# A nanobody interface with quinol monooxygenase

The target, quinol monooxygenase: MENVVITAVLSSKPGMEESLYKVLQKVVEPSRNEEGCMTYQLHQSLDDVGTFIFYEIWKNEEAVQSHIMSEHYKAYREQAESLIETRHVYRMKMV

The starting nanobody, numbered sequentially along its chain: DVQLQASGGGSVQAGGSLRLSCVASQNIYNFWYMGWYRQVPGSQRERVALINKVKTDYAGSVEGRFTISRDNAKNSIYLQMNNLKPEDSAVYYCRADGQRSYWGQGTQVTVSS

In silico complex, binder last:
């Protein structure tokens, strides 16, 4: 089994930076409590307060698939949809 | 660039059935999940059903009546809708989520009493 590293880069719509931050903060603790979660961190850019990164490490692909079907993940996606300008998610392995 | 083509909508009497199809222009193995959403005019888009490699998930209002499935060989997902009710009338949208999110243009479902 190989760990799955996720980097999600999110940019808010203009004026939605604080609202997006509040939505993103809510998903962190529930995600960290998932059995397959090894790391779950939210970062905010020092140069652009509307740019955020989730940095995540999951035990395996099944853990990632369970995460995206969780209630806290689904709630985050629904609440953030109208606040986000762009979202890019990268699934990676450690090299 | 990913295109999603939804079809299978139409008009049906209450208690009837319809099957929606969504064909992706690319291999659906690469998406993390796909699903169906619906929207009536003046309301927010509502999640109906999701499918990924390990699980399916349904809104409570449709559980037991709707079944989502995928056919990787045809790059398609389906929504079998049984025992349709007037409140199921909506435009149904297919969604695929991976590195980016993609939406189809929707297909109208109309259920009459």
């Amino acid at each position: 089994m190989e760990n799955v590293v996720i980097t999600a880069v999110l940019s808010s719509k203009p004026g939605m930076e604080e609202s997006l931050y509040k939505v993103l903060q809510k998903v962190v603790e529930p995600s960290r409590n998932e059995e397959g979660c090894m790391t779950y961190q939210l970062h905010q850019s020092l140069d652009d307060v509307g740019t955020f990164i989730f940095y995540e490490i999951w035990k395996n692909e099944e853990a990632v698939q369970s995460h995206i079907m969780s209630e806290h993940y689904k709630a985050y996606r629904e609440q953030a949809e109208s606040l986000i300008e762009t979202r890019h998610v990268y699934r990676m392995k450690m090299v | 660039d990913v295109q999603l083509q939804a079809s299978g909508g139409g008009s049906v009497q209450a208690g009837g059935s319809l099957r929606l199809s969504c064909v992706a222009s690319q291999n659906i193995y690469n998406f993390w999940y796909m699903g169906w959403y619906r929207q009536v005019p003046g309301s927010q888009r509502e999640r109906v059903a999701l499918i990924n490699k390990v699980k399916t998930d349904y809104a409570g209002s449709v559980e037991g009546r709707f079944t989502i499935s995928r056919d990787n060989a045809k790059n398609s997902i389906y929504l079998q809708m049984n025992n349709l009710k007037p409140e199921d009338s909506a435009v149904y949208y297919c969604r695929a989520d991976g590195q980016r999110s993609y939406w189809g243009q929707g297909t109208q479902v109309t259920v009459s009493s």

Every structure and binding outcome here comes from computation rather than experimental measurement.

## CDR2 and CDR3 at the target's surface

Round 1 combines D57E in CDR2 with G98R in CDR3, and predicted recognition of the target is poorer. In the starting design, our first baseline, the binder's Asp57 forms a salt bridge with the target's Lys74 while lying near the negative Glu71. Gly98 makes no consistent contact. The variant cannot be placed reliably, so we cannot tell whether the longer acid or the new arginine is responsible. The baseline stays.

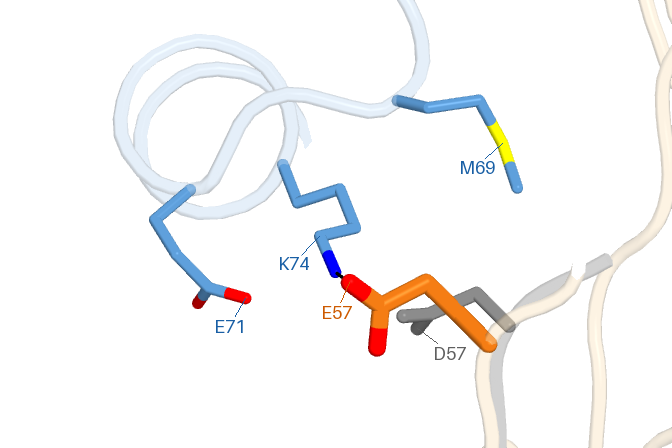
The D57E swap near the target's Met69, Glu71 and Lys74, with the old side chain gray, the new one orange and target residues blue. Here and below, any dashes link polar atoms that lie close in one sampled model; the discussion ignores those that don't recur across predictions.

Round 2 brings L50I in CDR2 and D97R and R100Q in CDR3. With these, the modelled binder appears to bind less tightly, and its position becomes uncertain. In the baseline, Leu50 rests against the target's Met69 and Lys74, Asp97 pairs with the target's Arg77, and Arg100 grazes the target's His88. Replacing a salt bridge with two facing positive charges is a plausible cost, although the three swaps are not separated.

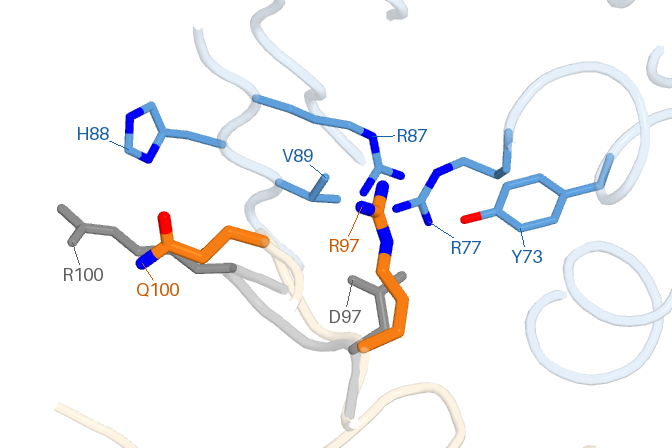
D97R and R100Q near the target's Tyr73, Arg77, Arg87, His88 and Val89, with the variant laid onto the earlier design's pose.

In round 3, Q99I in CDR3 renders the binder less potent at binding in the prediction. The binder's Gln99 lies against Val89, on a strand of the target. Isoleucine would seem a natural partner for valine, yet no dependable arrangement emerges, and the contacts do not explain the loss.

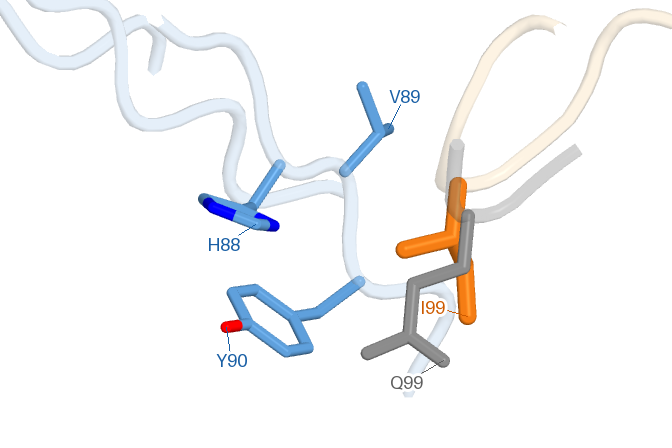
Q99I near the target's His88, Val89 and Tyr90, with the variant laid onto the earlier design's pose.

Round 4 tries D57E, R100A and S101R, which according to the structural model decrease binding. The baseline's Ser101, in CDR3, hydrogen-bonds to the target's Arg77, so an arginine here might be repelled. The variant also lengthens the acid facing the target's Lys74 and trims the side chain near its His88. With no trustworthy placement, the blame cannot be assigned.

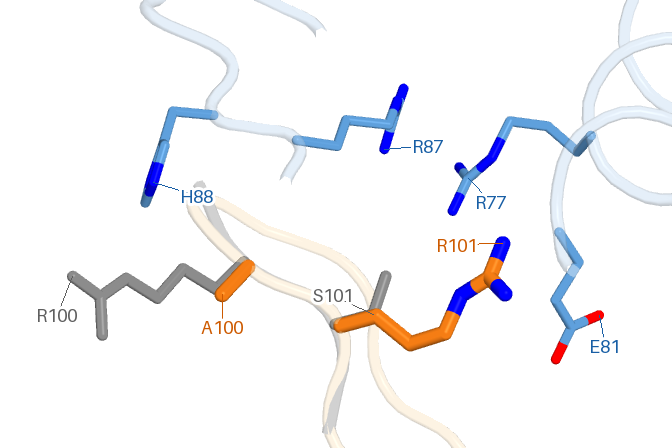
S101R and R100A near the target's Arg77, Glu81, Arg87 and His88, with the variant laid onto the earlier design's pose.

Round 5 pairs K53S in CDR2 with Q99I. Predicted recognition is poorer, and the binding geometry is unresolved. Serine cannot reproduce Lys53's salt bridge to the target's Glu61, though it removes a positive charge near the target's Arg91. Since Q99I alone already lowers predicted binding on this baseline, we learn little about position 53.

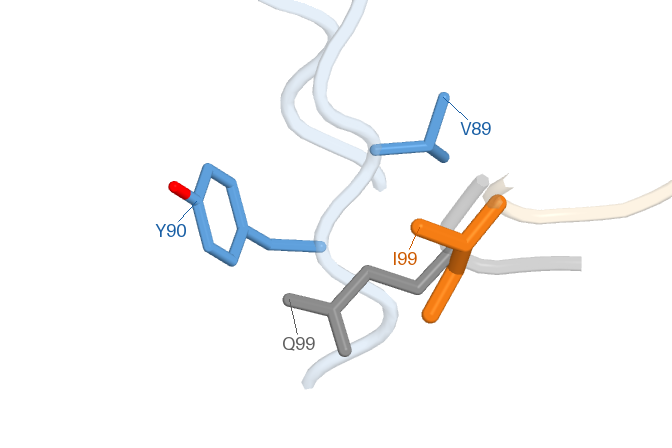
Q99I beside the target's Val89 and Tyr90.

Round 6 tests D97W alone, and the modelled binder appears to bind less tightly. Tryptophan replaces the carboxylate that pairs with the target's Arg77, and the complex can no longer be modelled with confidence. Either the lost charge or the added bulk could account for this. The starting design remains the baseline.

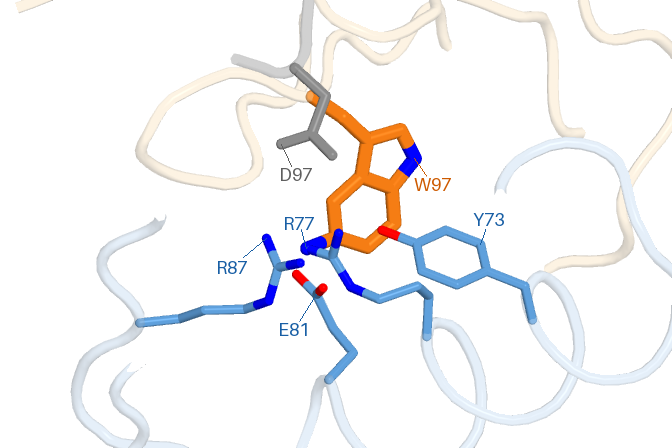
D97W among the target's Tyr73, Arg77, Glu81 and Arg87.

## CDR1 beside the target's Ile68

In round 7, Y33V renders the binder far more potent in predicted binding. The binder's Tyr33 only skims the target's Ile68, Tyr73 and Arg77, whereas Val33 settles against Ile68, a hydrophobic helix residue. We can infer that a compact aliphatic group fits where a large ring makes little useful contact. A smaller side chain can sometimes pack better. This variant becomes the baseline.

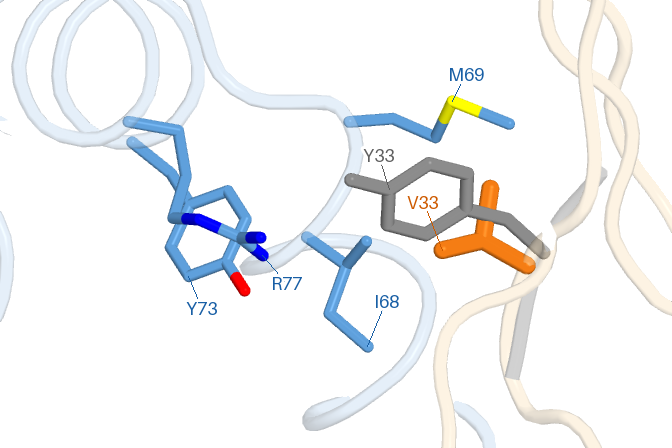
Y33V near the target's Ile68, Met69, Tyr73 and Arg77.

## CDR2 along the helix, with CDR3 alongside

Round 8 introduces V54Y in CDR2, which according to the structural model leaves binding essentially unaffected. The binder's Val54 contacts the target's Gln65, and tyrosine extends that contact along the helix to Glu61 and Glu62. Covering more of this polar surface seems to bring no net gain by itself, so the baseline keeps valine.

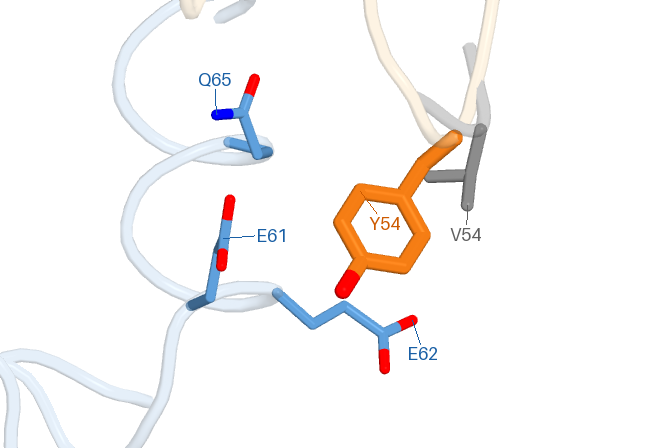
V54Y against the target's Glu61, Glu62 and Gln65.

Round 9 combines V54Y with D97E and G98W, and predicted recognition is poorer. Tyr54 covers the same helix residues as before. The binder's Glu97 keeps the salt bridge to the target's Arg77 and adds one to Arg87. Trp98 lightly brushes the target's Val89, as glycine did, and also Arg91. Because V54Y alone is neutral, suspicion falls on the CDR3 pair in this setting, but the contacts do not explain the decline. None of these swaps is kept.

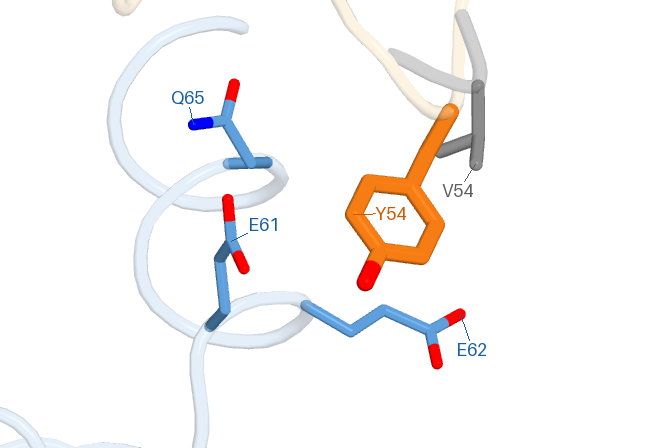
V54Y beside the target's Glu61, Glu62 and Gln65.

Round 10 makes the single swap D57N, and the modelled binder appears to bind far less tightly, with no reliable docking position. Asparagine is nearly the size of aspartate but uncharged. It gives up the salt bridge to the target's Lys74 and relieves any repulsion from Glu71, so the result suggests that the attraction matters much more. Asp57 stays.

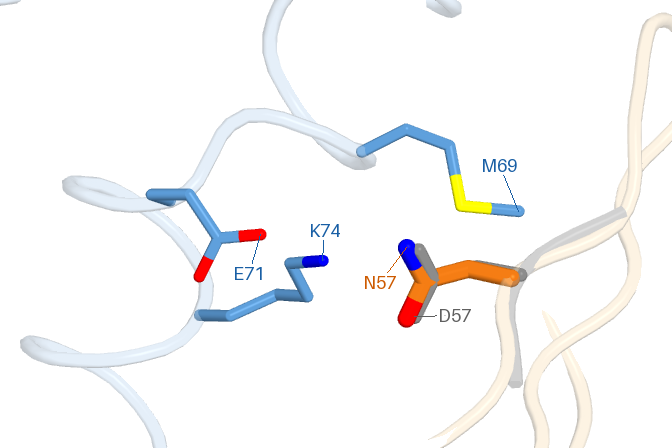
D57N near the target's Met69, Glu71 and Lys74.

In round 11, N52G and V54Y, both in CDR2, render the binder more potent in the prediction. The binder's Asn52 lies against the target's Gln65 and Met69 and hydrogen-bonds to the Gln65 backbone. Glycine hardly reaches either residue, and the binder's Leu50 loses contact with the target's Lys74.

The neighbors, however, gain. Tyr54 covers its helix patch and now hydrogen-bonds to the target's Glu61, with which Lys53 regains a salt bridge. The backbones of the binder's Trp32 and Lys53 bond to the target's Gln65. Comparison with round 8 points to N52G as the difference, at least when Tyr54 is present, perhaps because glycine lets the loops seat better on the helix. Both swaps enter the baseline.

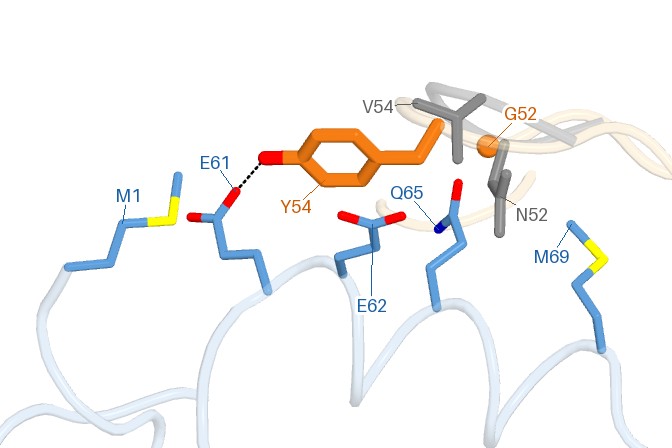
V54Y and N52G near the target's Met1, Glu61, Glu62, Gln65 and Met69.

Round 12 applies G52N, K55A and Q99N, which according to the structural model sharply decrease binding. Asn52 recovers its own contacts with the target's Gln65 and Met69, and Leu50 meets the target's Lys74 again, but the hydrogen bonds just gained by Trp32, Lys53 and Tyr54 disappear.

In CDR2, the binder's Lys55 lies across the target's Gln65, Ser66 and Met69 and hydrogen-bonds to Ser66, while alanine retains only a faint contact with Met69. In CDR3, Asn99 preserves Gln99's backbone bond to the target's Val89 but loses its contact with Tyr90. Any of these losses could contribute, and the baseline is unchanged.

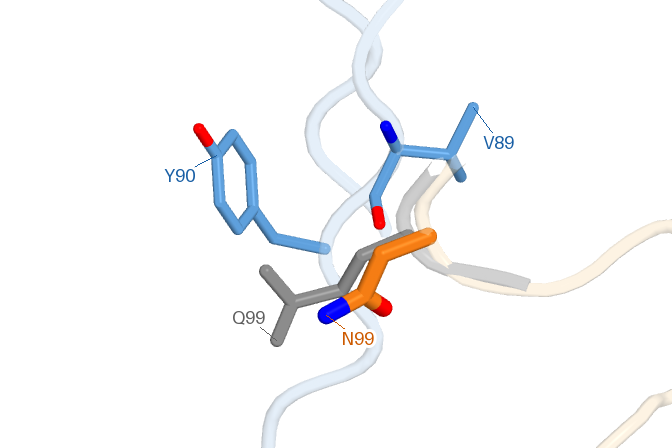
Q99N beside the target's Val89 and Tyr90.

## CDR3 at the strand, and its neighboring loops

Round 13 combines D97Q, G98M and R100Q, and predicted recognition is much poorer. Neutral Gln97 gives up the salt bridge and only grazes the target's Tyr73 and Arg77. The backbone of Met98 bonds to Arg77, and Gln100 trades Arg100's contact with the target's His88 for a bond to the Arg87 backbone.

The effects spread. The binder's Gln99 loses both its backbone bond to Val89 and its contact with Tyr90, and Tyr54 loses its bond to Glu61. New contacts from the binder's Val33, Arg47 and Leu50 to the target's Met69, Glu71 and Lys74, respectively, do not compensate. A reasonable inference is that these swaps together disturb CDR3's fit against the strand. They are discarded.

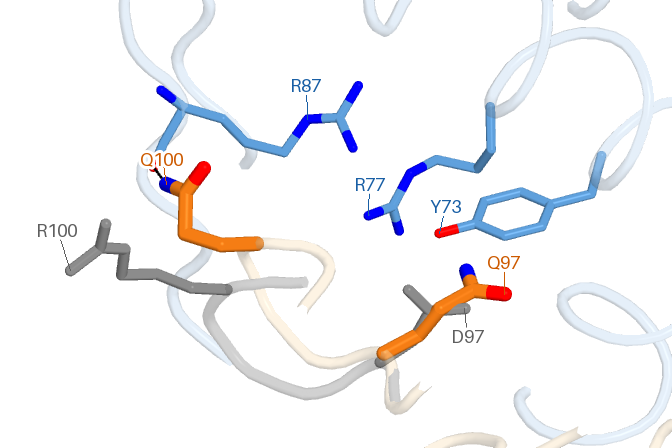
R100Q and D97Q near the target's Tyr73, Arg77 and Arg87, with the old binder laid onto the new pose.

Round 14 tries V33Y, G52N and Q99N. With them, the modelled binder appears to bind far less tightly and has no well-defined placement. The swaps remove the valine that meets the target's Ile68, restore a side chain near Gln65, and shorten the one that reaches Tyr90. Undoing earlier gains probably contributes, though their shares cannot be separated. The baseline stands.

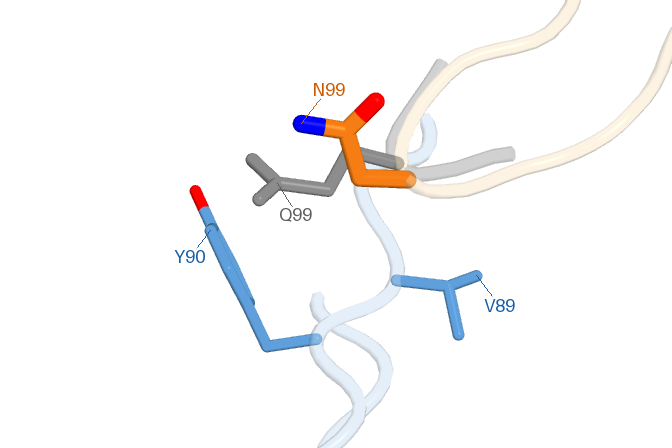
Q99N near the target's Val89 and Tyr90.

In round 15, D97E, G98W and Q99I render the binder more potent in predicted binding. Glu97 maintains the salt bridge to the target's Arg77, and Trp98 merely brushes Val89. Ile99 keeps the backbone bond to Val89 and lies against His88 as well as Tyr90. In CDR1, Trp32 gains hydrophobic contacts with the target's Ile6 and Val64, although its backbone bond to Gln65 and Tyr54's bond to Glu61 are lost.

All three swaps enter the baseline, and none can claim the credit alone. Notice that Q99I lowers predicted binding in round 3, as does the variant carrying D97E and G98W in round 9. Their value seems to depend on one another or on the rest of the binder.

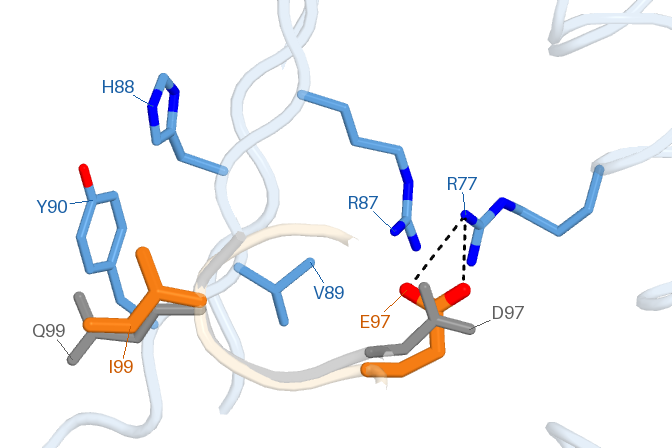
Q99I and D97E near the target's Arg77, Arg87, His88, Val89 and Tyr90.

Round 16 tests I99A, which according to the structural model greatly decreases binding and leaves the binder's position in doubt. Alanine could in principle make the same backbone bond to the target's Val89, but it lacks isoleucine's reach toward His88 and Tyr90. This suggests that side-chain packing helps hold CDR3 on the strand in this baseline. Ile99 stays.

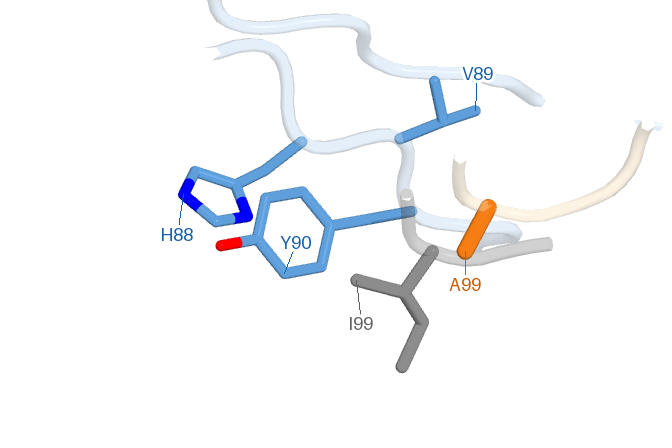
I99A beside the target's His88, Val89 and Tyr90.

Round 17 makes the CDR2 swap K53R, and predicted recognition is essentially intact. Arginine preserves the salt bridge to the target's Glu61 and the backbone bond to Gln65, while bringing its charge near the target's Arg91. The binder's Trp32 regains its backbone bond to Gln65, and Asp57 loses contact with the target's Met69. These small changes appear to balance, and the baseline keeps lysine.

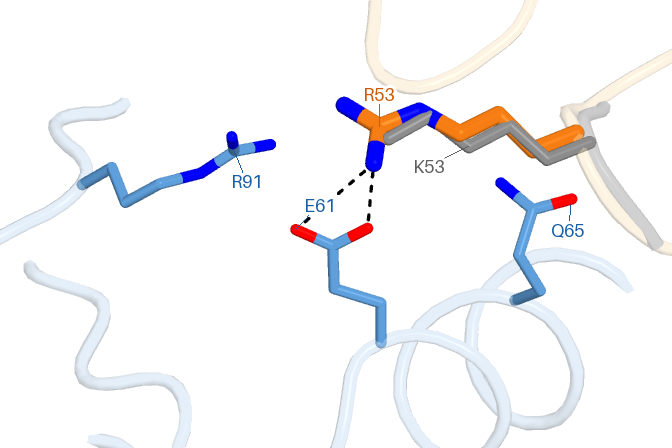
K53R near the target's Glu61, Gln65 and Arg91.

## The interface as a whole

The best design comes from round 15 and carries Y33V, N52G, V54Y, D97E, G98W and Q99I. Its interface is modelled with confidence, and its predicted binding is far better than the starting design's.

Its sequence: DVQLQASGGGSVQAGGSLRLSCVASQNIYNFWVMGWYRQVPGSQRERVALIGKYKTDYAGSVEGRFTISRDNAKNSIYLQMNNLKPEDSAVYYCRAEWIRSYWGQGTQVTVSS

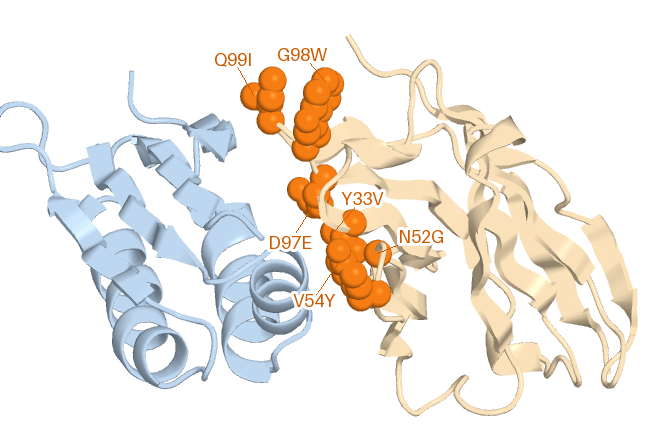
The whole final complex, with the target pale blue, the binder pale orange and side chains that differ from the start shown as orange spheres.

The predictions favor a hydrophobic CDR1. The binder's Trp32, never swapped, contacts the target's Val4, Ile6, Val64, Ile68, Val89 and Arg91, and a compact valine at 33 suits Ile68 far better than tyrosine does. Along the target's helix, they favor glycine at binder position 52 in combination with Tyr54, and accept lysine or arginine at 53 opposite Glu61. The binder's Lys55 spans Gln65, Ser66 and Met69, though its contribution is not isolated.

The target's positive residues are best met with acids: aspartate at binder position 57 for Lys74, and aspartate or glutamate at 97, depending on context, for Arg77. The binder's Arg47 and Arg95 make further salt bridges to the target's Glu78 and Glu81. At the strand, the predictions favor a residue at 99 that bonds to the Val89 backbone and is large enough to reach Tyr90, with isoleucine serving in the company of Glu97 and Trp98. They argue against removing the negative charge at 57 or 97, shrinking residue 99, or restoring the bulky ring at 33.